Swaps in a minibinder against glycyl-tRNA synthetase subunit alpha

The target was a Bacteroidota protein annotated as glycyl-tRNA synthetase subunit alpha, possibly a single domain of it, and the binder was a 69-residue miniprotein. All structures and binding effects described here were predicted by computation, and none was measured.

Target sequence: MKKIIYLLLLITGSISAQTLHIYGGKDHDVYLGCLNCDNYNSDSVWNEYGKYGNSYNSNSIWNEYGNYGGGYSDTSPWNRYANNPPVIVDKQGNFYGYFTINEYKDKRANFDLALYLYEYYDMIRKDVGEWYKKIFD

Starting binder: MTLKEFLKKFKSSKIYKKYSDSLEGDQAYYFLLIMIKQGKSPKEIIKLVDNRNFSPEMKKFLKEELKEV

Folding the sequences together gives this model.
């Protein structure tokens, strides 16, 4: 909680403390979790026991065998050739871009946290809890 | 029609395609998606459209079409 507040205040100040949410699927209507929530939040991709952070769950970006985490899935952020990668939005409906390691995807999200995850996703999914500490502590 | 059906129709609309090279088309689509997921009514969404940074054409289209939902 405190470290998430620090990060949001540094980026956006008091009026823009926005949580970032991931939506996937061909129509981008499948919720895939909160990208910058604390690791106890049930929506957090950092909750390794939760619906969106557990690497065995079908709606987890960390599931390397799933539709939303597999390296060959067209709906995964981790497919360099995906045409339908997830998107990042906030609760006001602002669009932050496509969440994807496909460097050629038009309107690709390019804020610092996204760029960090593009580089380290393969290691992160092997130990989500430890990497949460590295990124947000 | 439902708001979810409207969202799908919007994605295939001429106005979405007209603004598809700019960020505005996707911003309008994901704005609608999020408002629908939050359970906003068409009337509530119409009020929010006025405060969005959309072109006058996009605002007019969204407000007129949402009145029919």
């Amino acid at each position: 909680m405190k470290k998430i507040i620090y990060l949001l205040l540094l980026i956006t100040g008091s009026i823009s403390a926005q949580t970032l949410h991931i939506y996937g699927g061909k129509d981008h209507d499948v919720y895939l979790g909160c990208l910058n929530c604390d690791n106890y939040n049930s929506d957090s991709v950092w909750n390794e026991y939760g619906k969106y952070g557990n690497s065995y769950n079908s709606n987890s970006i960390w599931n390397e065998y799933g539709n939303y985490g597999g390296g060959y899935s067209d709906t995964s952020p981790w497919n360099r050739y995906a045409n339908n990668p997830p998107v990042i939005v906030d609760k006001q409906g602002n669009f932050y871009g496509y969440f994807t390691i496909n460097e050629y995807k038009d309107k690709r999200a390019n804020f610092d946290l996204a760029l960090y995850l593009y580089e380290y996703y393969d290691m992160i999914r092997k130990d989500v809890g430890e990497w949460y500490k590295k990124i947000f502590d | 029609m439902t708001l979810k059906e409207f969202l799908k129709k919007f994605k295939s609309s001429k106005i979405y395609k007209k603004y598809s090279d700019s960020l505005e088309g996707d911003q309008a689509y994901y704005f609608l998606l999020i408002m629908i997921k939050q359970g906003k009514s068409p009337k509530e969404i119409i009020k929010l459209v006025d405060n969005r940074n959309f072109s006058p054409e996009m605002k007019k289209f969204l407000k007129e079409e949402l009145k029919e939902v």

The site comprised target strand residues Y23, D29, V87, V89 and D90, and loop residues H28, K91 through F95, and K107. The binder faced it mainly with its third helix and nearby loops. Each mutant was built on the best design so far, called the reference, and compared with it. Swaps always refer to the binder.

D26Q scored below the reference, which was still the starting design. Binder D26, in the third helix, had packed against target F95 and formed a salt bridge with target K107. Glutamine removed the charge, but the mutant could not be placed reliably, so the cause remained uncertain.

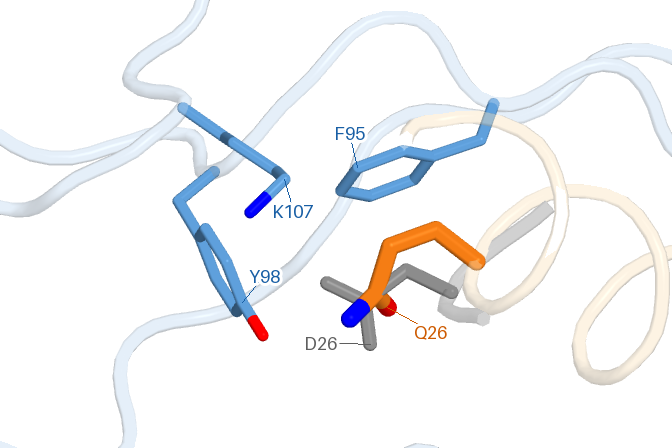
D26Q near target F95, Y98 and K107, with the old side chain in gray, the new one in orange and target residues in blue. Each close-up shows one of several predicted models, with close polar atoms joined by dashes; a bond that most other predictions lack is treated as absent in the text.

D26P also came in below the reference, again without a trustworthy pose. Proline cannot pair with target K107 and lacks the backbone NH used in helical hydrogen bonding, and either could have mattered.

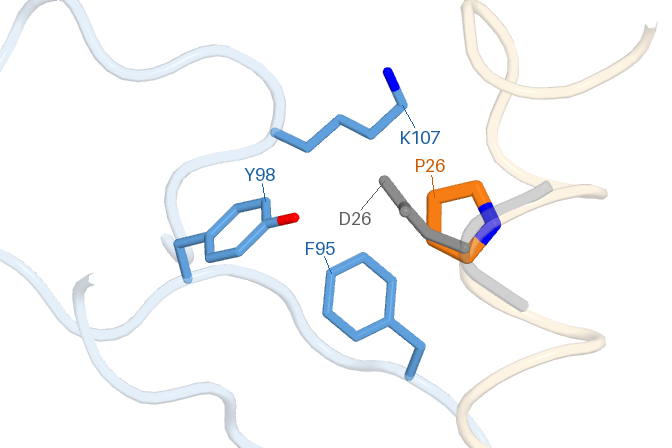
D26P beside target F95, Y98 and K107.

K37N scored about level with the reference. Further along the helix, binder K37 had lain against target Y23 and D29 and hydrogen-bonded to the D29 backbone. The shorter asparagine only grazed Y23, suggesting that those contacts added little. Lysine stayed.

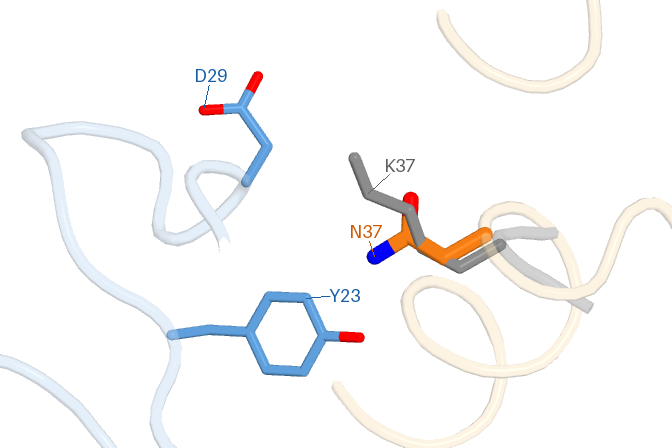
K37N with target Y23 and D29.

Y29H made no appreciable difference and was not kept. Binder Y29, also in the helix, had hydrogen-bonded to the backbone of target D27, whereas histidine found no stable partner. Binder L23 also left target K107. Neither contact appeared essential.

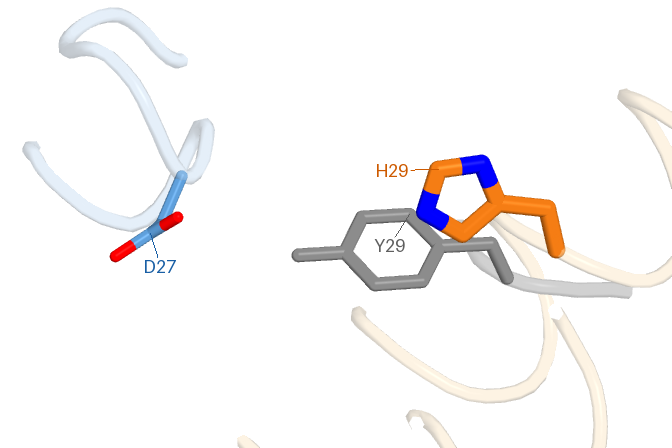
Y29H near target D27.

S22G scored above the reference and replaced it. Binder S22, in the loop before the helix, had made a backbone hydrogen bond to target K107. Glycine hardly reached that lysine, while binder Y30 gained a hydrogen bond to target Y98. Glycine's flexibility may have let the helix settle differently, although the local contacts did not explain the gain.

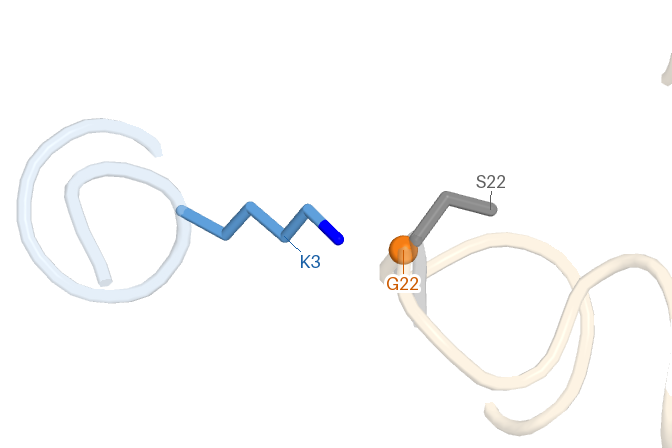
S22G with target K3, the old binder overlaid on the new pose.

S20D+Y30L+K37H fell far below the reference. At binder loop position 20, the backbone hydrogen bond to target K107 disappeared. L30 still covered target V87, V89 and F95, but lost the tyrosine's packing on H28 and its hydrogen bonds to H28 and Y98. H37 lay against target Y23 and D29 without the lysine's backbone bond. Binder Q27 and F31 also lost their bonds to the target backbone, and no one swap could be blamed.

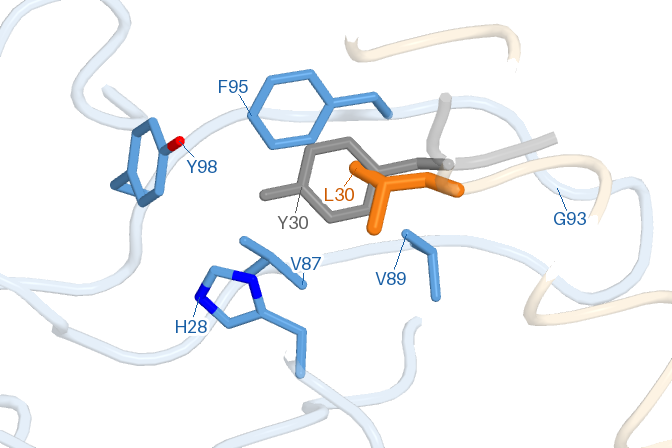
Y30L among target H28, V87, V89, G93, F95 and Y98.

R52Q scored far below the reference. From a binder loop, R52 had hydrogen-bonded to target N94 and the backbone of Q92. Glutamine scarcely met either, probably because it lacks arginine's reach and array of hydrogen-bond donors.

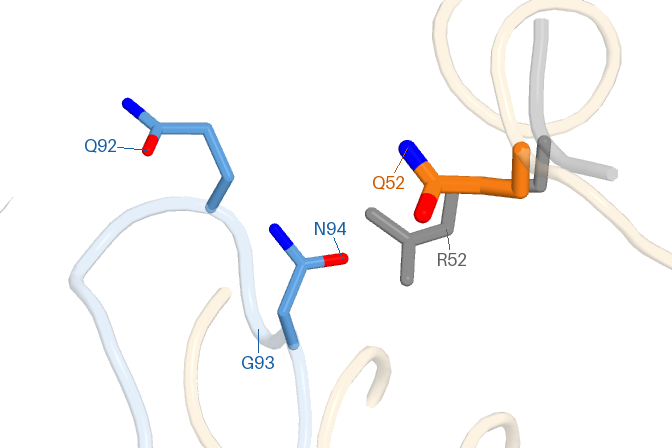
R52Q next to target Q92, G93 and N94.

With L33Y, the design dropped far below the reference. Binder L33, midway along the helix, had rested on target H28. Tyrosine packed against target Y23 and D29 and hydrogen-bonded to the H28 backbone, but binder Y30 lost its bond to target Y98, and binder K37 its bond to the D29 backbone. Accommodating the hydroxyl may have disturbed neighboring contacts.

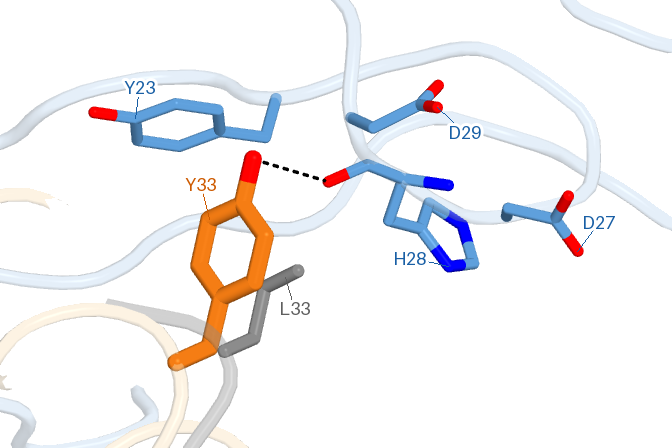
L33Y with target Y23, D27, H28 and D29.

Q27N scored above the reference and was carried forward with S22G. Binder Q27 had both packed on target F95 and hydrogen-bonded to its backbone. Asparagine, one methylene shorter, kept only the bond. Binder L23 now packed on F95, and binder G22 and Y29 bonded to target K107 and the D27 backbone, respectively. The shorter amide plausibly seated the helix better, even though the bond to target Y98 and the packing of binder L33 on H28 were lost.

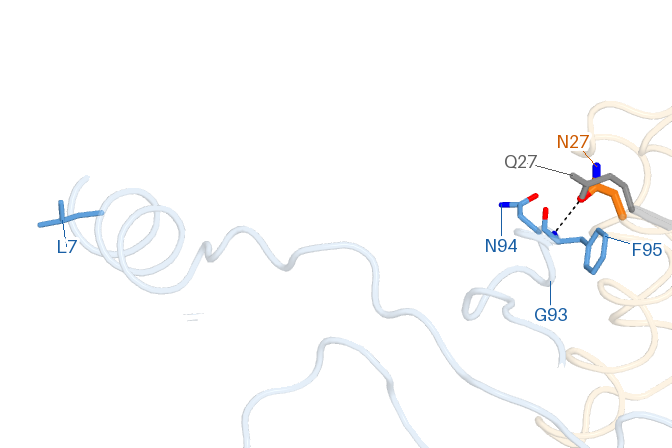
Q27N near target L7, G93, N94 and F95.

L33F+I34M+S41T came out above the reference and became the new one. Binder L33 had by now been only brushing target H28 and D29, whereas phenylalanine packed against both and against Y23. M34 occupied the same patch as isoleucine, formed by target Y23, V89, K91 and G93. Loop position 41 made no lasting contact with either side chain. Binder Y29 and K37 gave up their backbone bonds to the target. A ring without tyrosine's hydroxyl was an appealing explanation, but F33 was never tested alone.

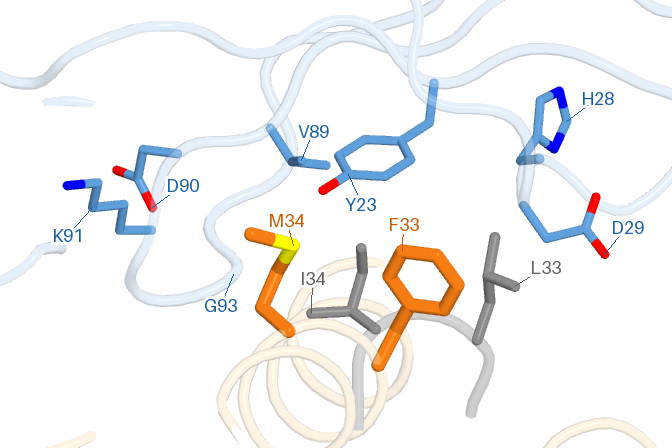
I34M and L33F against target Y23, H28, D29, V89, D90, K91 and G93.

D26E+F31Y+F33I scored far below the reference. Binder E26 preserved the packing on target F95 and the salt bridge to K107. In the helix, F31 had shared a backbone-to-backbone hydrogen bond with target G93, which Y31 lost. I33 reached only target Y23, leaving H28 and D29. Binder M34 also came off target V89, and M35 off Q92. The changes at 31 and 33 looked the likelier culprits, though neither was isolated.

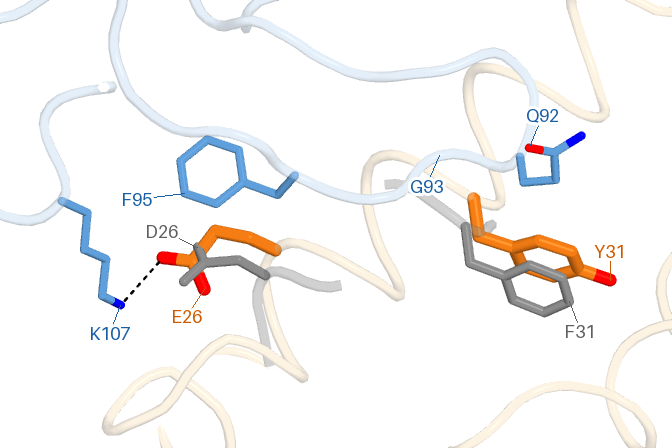
D26E and F31Y with target Q92, G93, F95 and K107.

R52Q, repeated on the newer reference, again landed far below it. The hydrogen bonds to target Q92 and N94 vanished, leaving only a glancing touch on Q92. The same result in two backgrounds supported an anchoring role for the arginine.

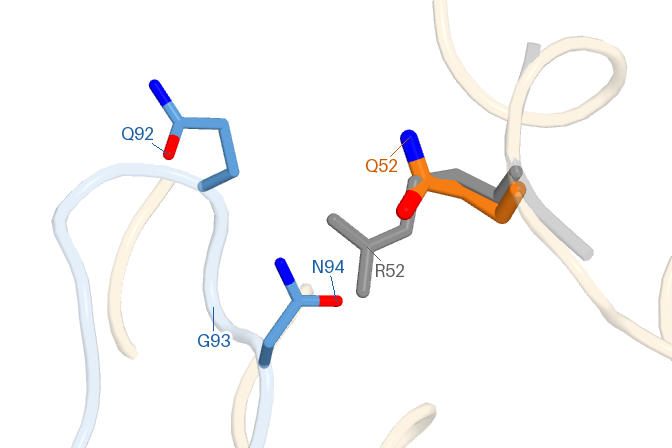
R52Q alongside target Q92, G93 and N94.

D26Q, also repeated, scored roughly even with the reference. Glutamine packed on target F95 and K107 and replaced the salt bridge with a hydrogen bond, while binder M34 lost touch with target V89. The charge thus seemed dispensable here, perhaps because the rest of the interface now held the pose. Aspartate was retained.

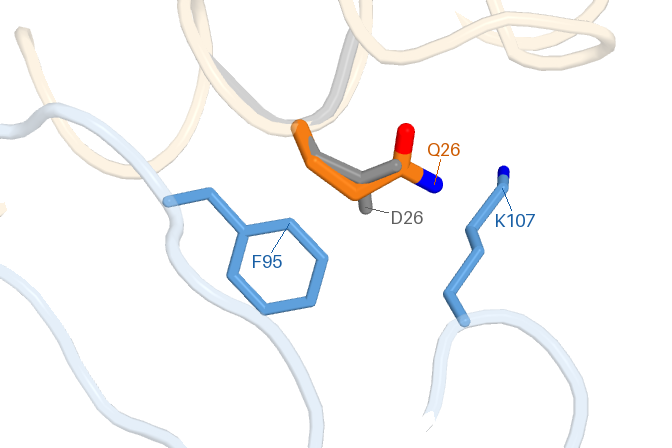
D26Q with target F95 and K107.

F31E put the design far below the reference and left no dependable pose. Binder F31 had bonded to target G93 through its backbone, which glutamate could in principle also do. The ring may therefore have supported the binder's fold or the placement of the helix, a role poorly suited to a charged side chain.

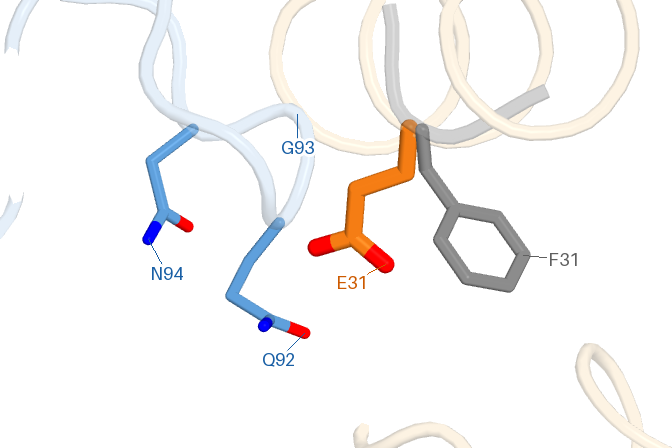
F31E near target Q92, G93 and N94.

N27Y+F31Y+M34Y scored far below the reference. Binder Y27 packed on target F95 but lost the hydrogen bond to its backbone. Y31 lay against target Q92 and G93, again without the G93 bond. Y34 contacted target D90 and K91, abandoning Y23, V89 and G93. Together, the bulkier side chains probably kept the helix from sitting closely.

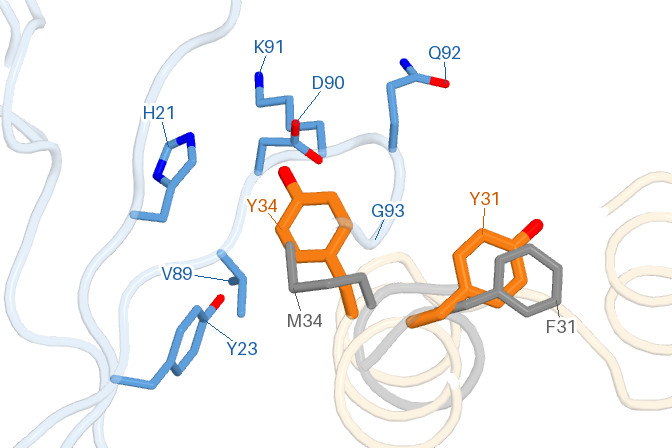
M34Y and F31Y with target H21, Y23, V89, D90, K91, Q92 and G93.

G22E+M34N+R52T finished far below the reference, with no credible pose. It removed the binder's flexible loop glycine, whose backbone had bonded to target K107, put a small polar residue where methionine had covered target Y23 and V89, and replaced the arginine that held target Q92 and N94. Given R52Q, losing arginine might have been enough, but the effects could not be separated.

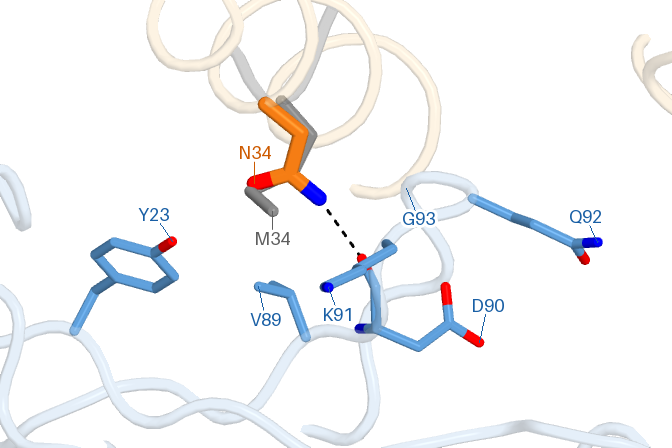
M34N beside target Y23, V89, D90, K91, Q92 and G93.

The reversal N27Q scored far below the reference. Glutamine kept the hydrogen bond to the target F95 backbone and regained packing on that residue. However, binder Y30 lost contact with target G93, F33 with D29, and M34 with K91. The extra methylene apparently shifted the helix, consistent with the earlier gain from Q27N.

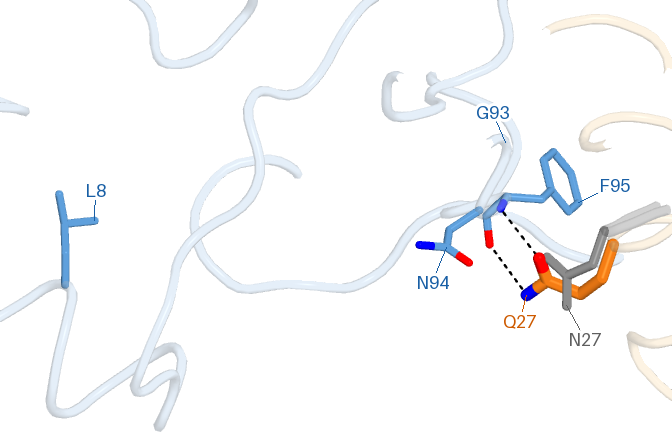
N27Q near target L8, G93, N94 and F95.

The best design overall was S22G+Q27N+L33F+I34M+S41T. It scored far above the start, and its interface was predicted with confidence.

Final binder: MTLKEFLKKFKSSKIYKKYSDGLEGDNAYYFLFMMIKQGKTPKEIIKLVDNRNFSPEMKKFLKEELKEV

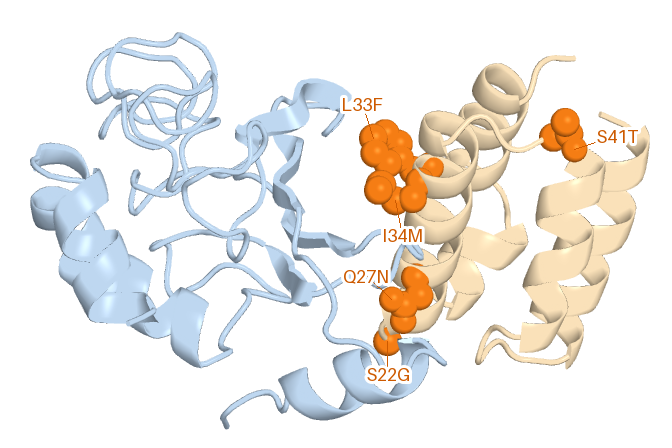
The final complex, with the target in pale blue, the binder in pale orange and the side chains that differ from the start as orange spheres.

For this target, the predictions favored a helix lying close along the K91 to F95 loop and bonding to its backbone. The clearest preferences in the binder were a short amide, N27, at target F95, a long donor, R52, at target Q92 and N94, and F31 beside target G93. In the best model, binder Y30 covered target V87, V89 and F95, with F33 against target Y23, H28 and D29 and M34 over Y23 and V89, although these three side chains were supported mainly by combined swaps. Near target K107, the predictions favored flexible G22 and an aspartate at 26, with glutamine tolerated only in the later background. Binder positions 29 and 37 each accepted a substitution. The swaps to avoid were proline at 26, glutamine at 27 or 52, glutamate at 31 and tyrosine at 33, and, less certainly, tyrosine at 31 or either tyrosine or asparagine at 34.